Q: What is the target, and how does the starting design sit on it?

A: It is a peptidase C39 family protein from Tenacibaculum, possibly just one domain, paired with a helical minibinder of 63 residues. Structures and outcomes here are computed, not measured: each binding change reflects how a structure prediction model rates that variant's interface.

Q: What are the sequences?

Target: MDSLRKHRENEESKEFAETQSITFIPQPFNSMLCGQACLAMIMGKTINEICKDLGKDWSTCIQSDIMPFLNRNGYKTRLIKGVDIDFDEVPNSSIIRIAYPNEKAHFIIKSETKYIDPDYGIIQEVKANRKITHYLTYAKKTQ

Starting binder: MTDEELDELVREEVDKLAERMLDGEEEVRRVRRKVAEDREKFREAMREAVEENISVPLYQLLQ

The predicted pose of the binder on its target:
């Protein structure tokens, strides 16, 4: 009985996780909309809806655009900044900001132990020589 | 869009993927050779991406 109740309580706790399922949405061709694509996937909206609701159809900032947008749309978030962050250390349900040598930062999602890149789709591993500058955990609040 | 224009876009996307996802010039040369060997496949994938206004699934096409 305890294991069945634990299993059932785990399923009920996962109500939260089930509302967070991610369907891949590619960003528009040759665009700077990776942040909006990540938000679209998390919130179950289109990229155009996100751009409209955010008021921004160009590159986003994780601290000044993405985090406040999620917060005012019913998500609890925590932003972690640092150096030498390992991809394996990032918890599931995170937006990851990656710096690349010759371009502005890019955003991907870590979900269900894999990475979702608005440019490249679902990726099982990301090369360790890419620098994470931030990750932002997100969790939808239940009413 | 001409084949030449599509091939140029494919080259640009391969260069971006190389910067982000590949390690070393040997791996880059192997990927570029594979793209050149399957030029029509990558050209058609690029045409579809441009027409649908979405990112080309280059990483998945390269396996």
């Amino acid at each position: 009985m305890d294991s069945l109740r634990k299993h059932r309580e785990n399923e009920e706790s996962k109500e939260f996780a089930e509302t967070q399922s991610i369907t891949f949405i590619p960003q528009p061709f040759n665009s700077m909309l990776c942040g909006q694509a990540c938000l679209a996937m998390i919130m179950g909206k289109t990229i155009n809806e996100i751009c409209k609701d955010l008021g921004k159809d160009w590159s986003t900032c994780i601290q000044s655009d993405i985090m406040p947008f999620l917060n005012r749309n019913g998500y609890k978030t925590r932003l972690i900044k640092g150096v030498d962050i390992d991809f394996d250390e990032v918890p599931n349900s995170s937006i990851i900001r990656i710096a690349y040598p010759n371009e502005k930062a890019h955003f991907i999602i870590k979900s269900e132990t894999k990475y979702i890149d608005p440019d490249y789709g679902i990726i099982q591993e990301v090369k360790a020589n890419r620098k994470i500058t931030h990750y932002l955990t997100y969790a939808k609040k239940t009413q | 869009m001409t084949d030449e224009e599509l091939d140029e876009l494919v080259r640009e996307e391969v260069d971006k993927l190389a910067e982000r996802m590949l390690d070393g010039e040997e791996e880059v040369r192997r990927v570029r050779r594979k793209v050149a060997e399957d030029r029509e496949k990558f050209r058609e994938a690029m045409r579809e991406a441009v027409e649908e206004n979405i990112s080309v699934p280059l990483y998945q096409l390269l396996q």

A: The binder's first and fourth helices flank target Y120, while its third helix and the following loop lie against target P26 to F29. Binder K16, R20 and E27 form salt bridges.

Q: What does E27V do?

A: In the second helix, E27 pairs with target K127. The valine design is predicted to bind worse and has no reliable placement, perhaps because it gives up that charge pairing.

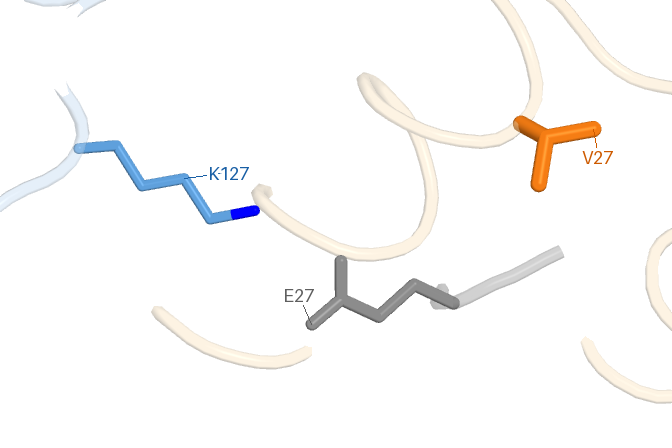
Binder E27V beside target K127, with the old side chain gray, the new one orange and target residues blue. The close-ups each come from a single predicted structure, whose polar contacts are dashed; a bond that most other predictions lack is treated as absent in the text.

Q: And N53W?

A: Loop residue N53 rests on target P28 and hydrogen-bonds to the backbone of target F29. Tryptophan scores below the start, leaving the binding mode uncertain. Its bulky ring probably cannot reproduce the small amide's bond.

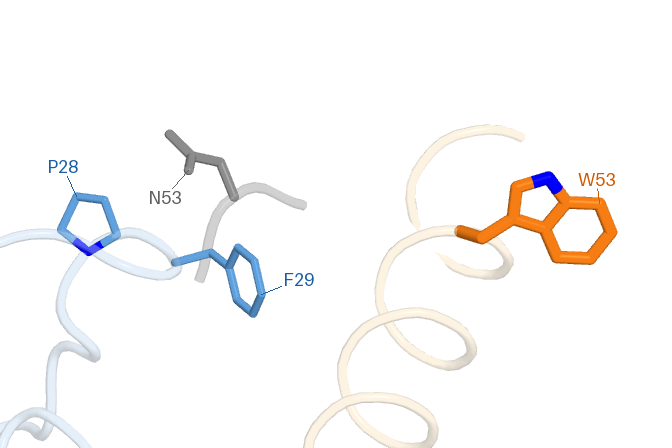
N53W with target P28 and F29.

Q: What about L17F/D38N?

A: L17, in the first helix, lies against target Y120; loop residue D38 has no lasting target contact. The pair is predicted to bind better and becomes the working design. F17 stays on Y120, which gains contacts with binder R20 and L58, while binder K16 loses its salt bridge to target D119. An aromatic ring may suit the tyrosine, though this design cannot separate the two replacements.

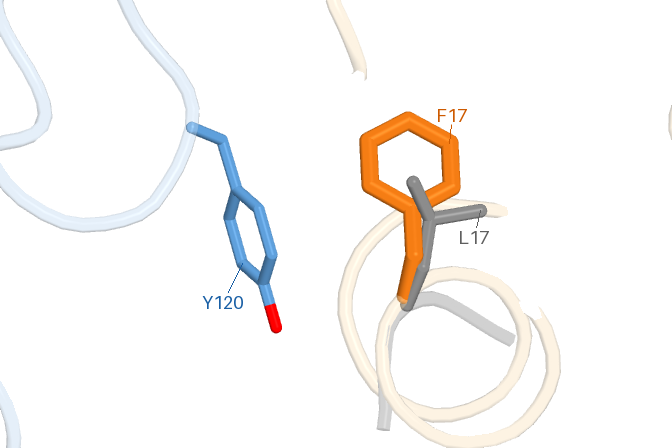
L17F with target Y120.

Q: How does K16R/L58K fare?

A: K16 now only grazes target N30 and Y120, and L58, in the fourth helix, leans on Y120. This is a poorer predicted binder than the working design, with no dependable pose. A charge replacing leucine against the ring could be costly, but either replacement might be responsible.

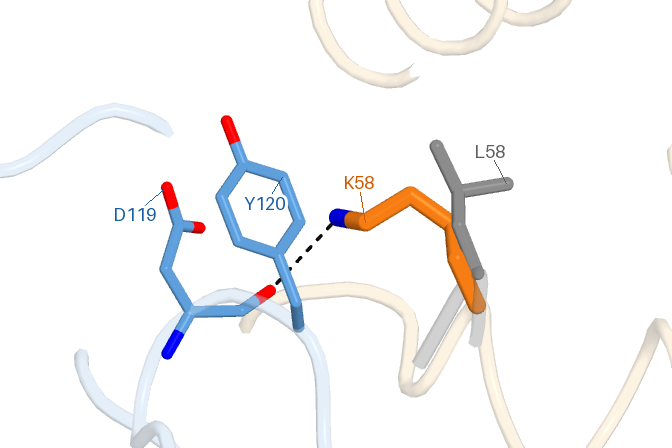
L58K near target D119 and Y120.

Q: What happens with A49R?

A: A49, in the third helix, just brushes target F29. Arginine is predicted to diminish binding sharply, and the model cannot settle on a placement. A long, charged side chain may not fit beside that ring.

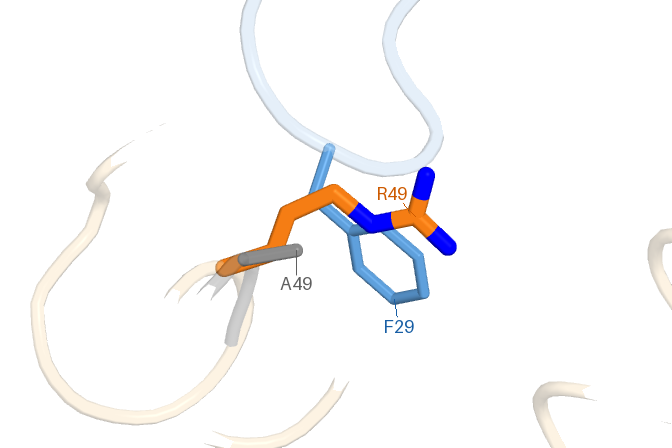
A49R with target F29.

Q: And E27L/Y59S?

A: E27 bridges to target K127. Y59, in the fourth helix, contacts target Y120, I122 and I123 and shares a backbone hydrogen bond with Y120. The design scores far below the working design and docks uncertainly. Losing the charge, the broad ring or both could explain it.

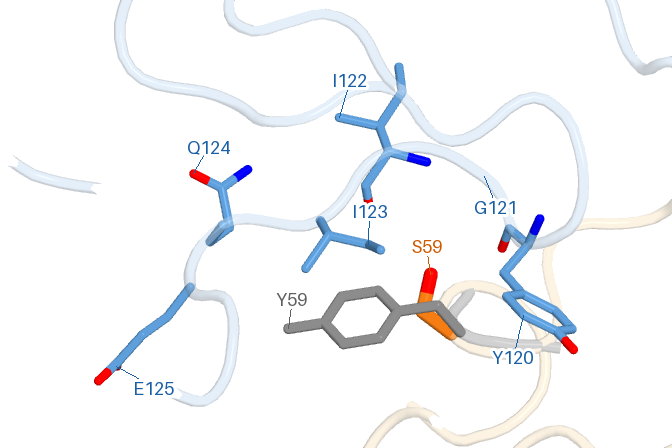
Y59S along target Y120 to E125.

Q: What does K16R do alone?

A: The lysine, in the first helix, skims target N30 and Y120. Arginine is predicted to boost binding and is carried forward. It skims the same residues, so its own contacts don't explain the gain. Elsewhere, binder D23 meets target N129 and binder L58 gains a backbone bond to Y120. The result points to L58K as the liability in the earlier pair.

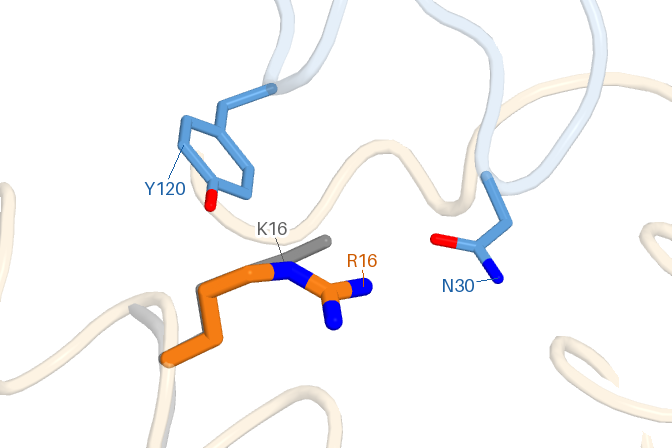
K16R with target N30 and Y120.

Q: What about V56N/L58F?

A: Loop residue V56 touches target F29, while L58 holds target Y120 through packing and its backbone bond. The pair is far inferior by the score, with no trustworthy pose. Asparagine may be too polar for F29, or phenylalanine too large beside Y120.

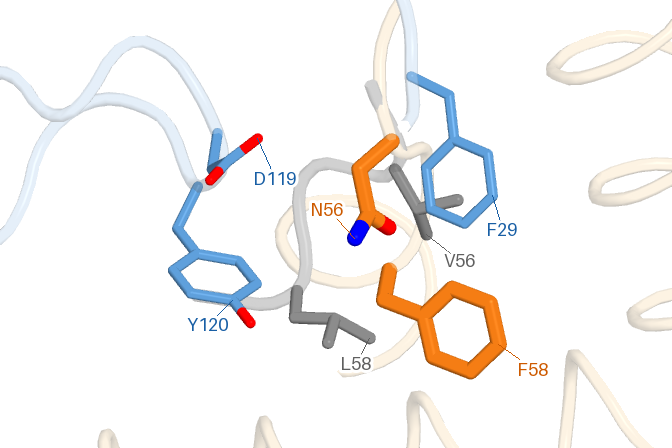
V56N/L58F with target F29, D119 and Y120.

Q: How does E27W fare?

A: E27 lies against target K127 and pairs with its charge. With tryptophan, the design is predicted to bind much worse and its placement is unresolved. Both small and large uncharged replacements have now lost ground, suggesting that the acid matters.

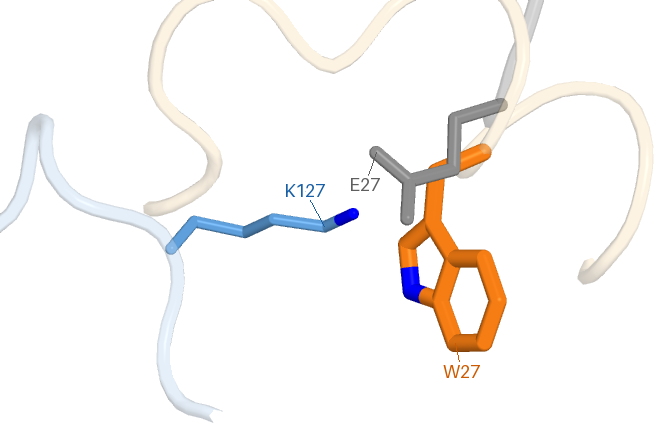
E27W with target K127.

Q: And N53S?

A: N53 still sits on target P28 and bonds to the target's F29 backbone. Serine makes a much poorer predicted binder, without a clear pose. It can hydrogen-bond but may fall short; together with the tryptophan result, this suggests that asparagine's length and shape fit the spot.

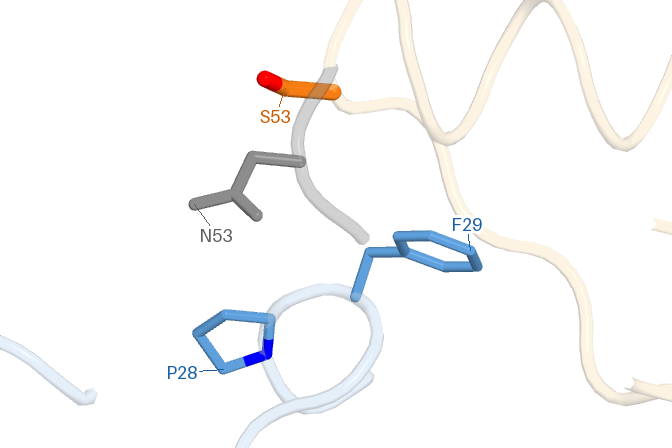
N53S with target P28 and F29.

Q: What happens with M21E?

A: M21, in the first helix, rests on target Y120 and makes a backbone hydrogen bond with target R130. Glutamate scores far above the working design and is kept. E21 still touches Y120 and adds a hydrogen bond to target Y100. That polar partnership plausibly outweighs having the like charge of target D117 nearby.

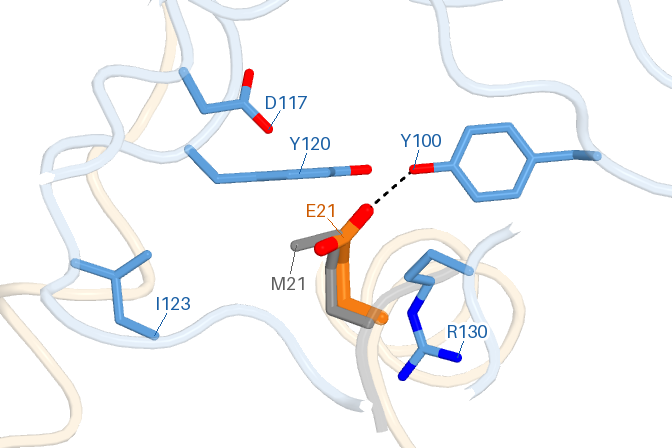
M21E among target Y100, D117, Y120 and R130.

Q: What does P57D do?

A: Loop residue P57 lightly touches target Y120 and G121. Aspartate is predicted to diminish binding greatly, and no convincing pose emerges. Such faint contacts don't explain the drop; loop shape or added negative charge might matter in this sequence.

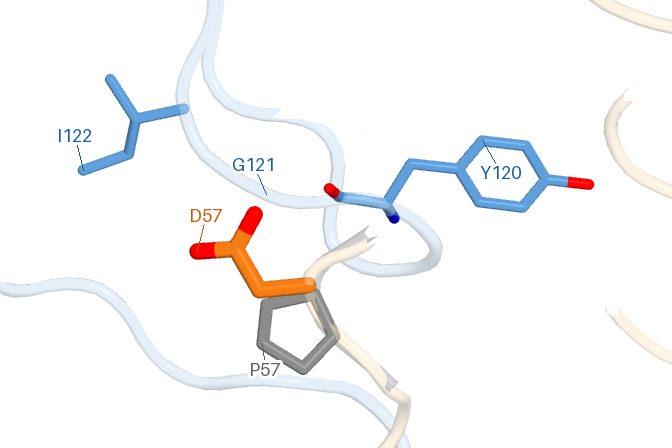
P57D with target Y120, G121 and I122.

Q: What about the reversion F17L?

A: F17 lies on target Y120. Restoring leucine scores far below the working design. L17 still reaches Y120, but binder V56 loses contact with target F29. This isolates a predicted preference for phenylalanine, whose larger, flat surface may seat the binder more firmly.

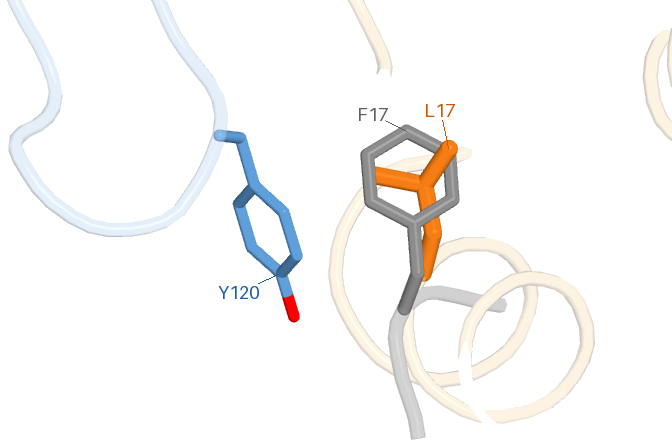
F17L with target Y120.

Q: And F17K/E21Q?

A: Both original residues touch target Y120, and E21 also bonds to target Y100, close to target D117. The pair is predicted to bind far worse, with no reliable arrangement. Removing the ring fits the leucine result, but the cost of neutralizing E21 cannot be separated out.

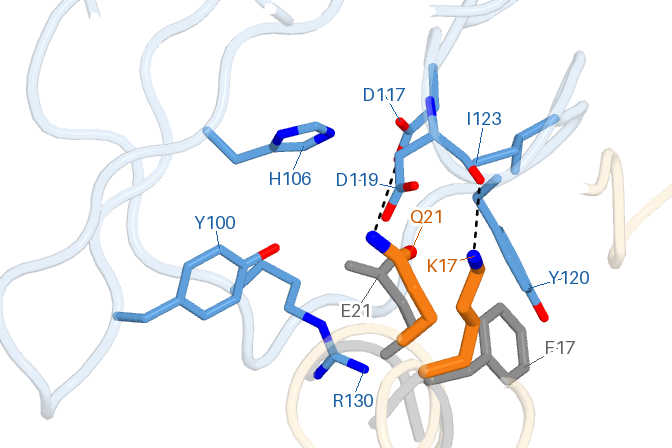
F17K/E21Q among target Y100, D117, Y120 and R130.

Q: How does R16W/S55T fare?

A: R16 now forms a salt bridge with target D119 and a hydrogen bond with target Y120. Loop residue S55 nestles against D119 and bonds to the backbones of target Q27 and P118. The design is much inferior by the score, and its docking is uncertain. Tryptophan removes the positive charge, and threonine's extra methyl may crowd the loop; either could be responsible.

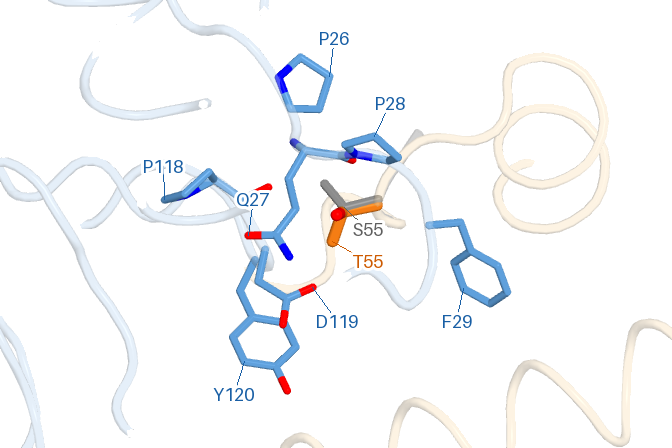
S55T near target Q27, P118 and D119.

Q: What happens with E13L/P57D?

A: E13, in the first helix, sits near the like charge of target D119, while P57 grazes target Y120 and G121. Together the replacements are predicted to bind better, and both are kept. L13 and D57 touch the target only lightly. Binder R16 trades its bonds with D119 and Y120 for a salt bridge to target E103, and binder Y59 adds contacts with target G121 and I122. Since P57D alone scored far lower, E13L makes the difference, perhaps by relieving repulsion. Whether D57 helps alongside it is unknown.

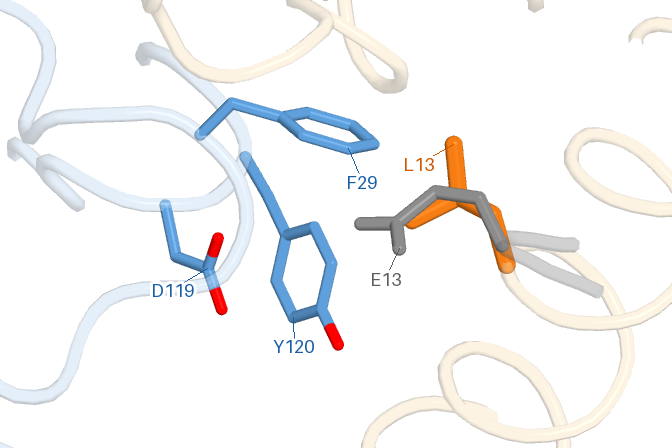
E13L with target F29, D119 and Y120.

Q: Which design comes out best overall?

A: That one, carrying E13L/K16R/L17F/M21E/D38N/P57D. It scores far above the start, and its interface is confidently predicted.

Final binder: MTDEELDELVRELVDRFAERELDGEEEVRRVRRKVAENREKFREAMREAVEENISVDLYQLLQ

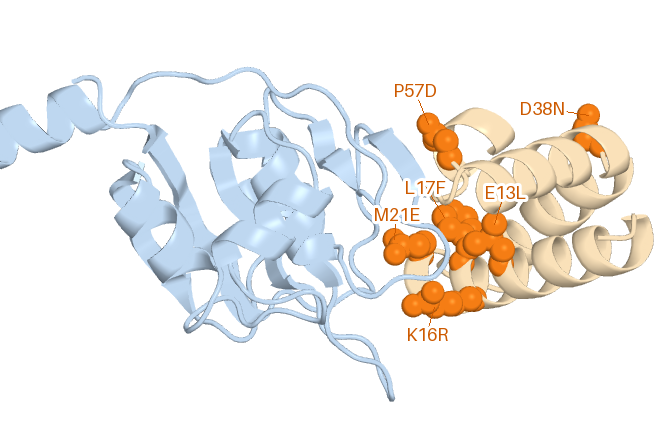
The final complex, with the target pale blue, the binder pale orange and side chains differing from the start as orange spheres.

Q: What does this target want from a binder?

A: The predictions favor surrounding target Y120 with aromatic and hydrophobic side chains: phenylalanine at binder position 17, with leucine at 58 and tyrosine at 59, though those two changed only in pairs. Around them, binder R16 and R20 meet target E103, R20 also pairs with target D119, and binder E21 engages target Y100 and R130. At the target's P26 to F29 loop, the favored design keeps hydrophobic M46, V50 and I54, a small A49, and N53 and S55 for bonds to the target backbone.

The predictions argue against arginine at binder position 49, resizing N53, or introducing D57 while E13 remains near target D119. They also favor keeping E27, although its salt bridge to target K127 is not among the final design's contacts.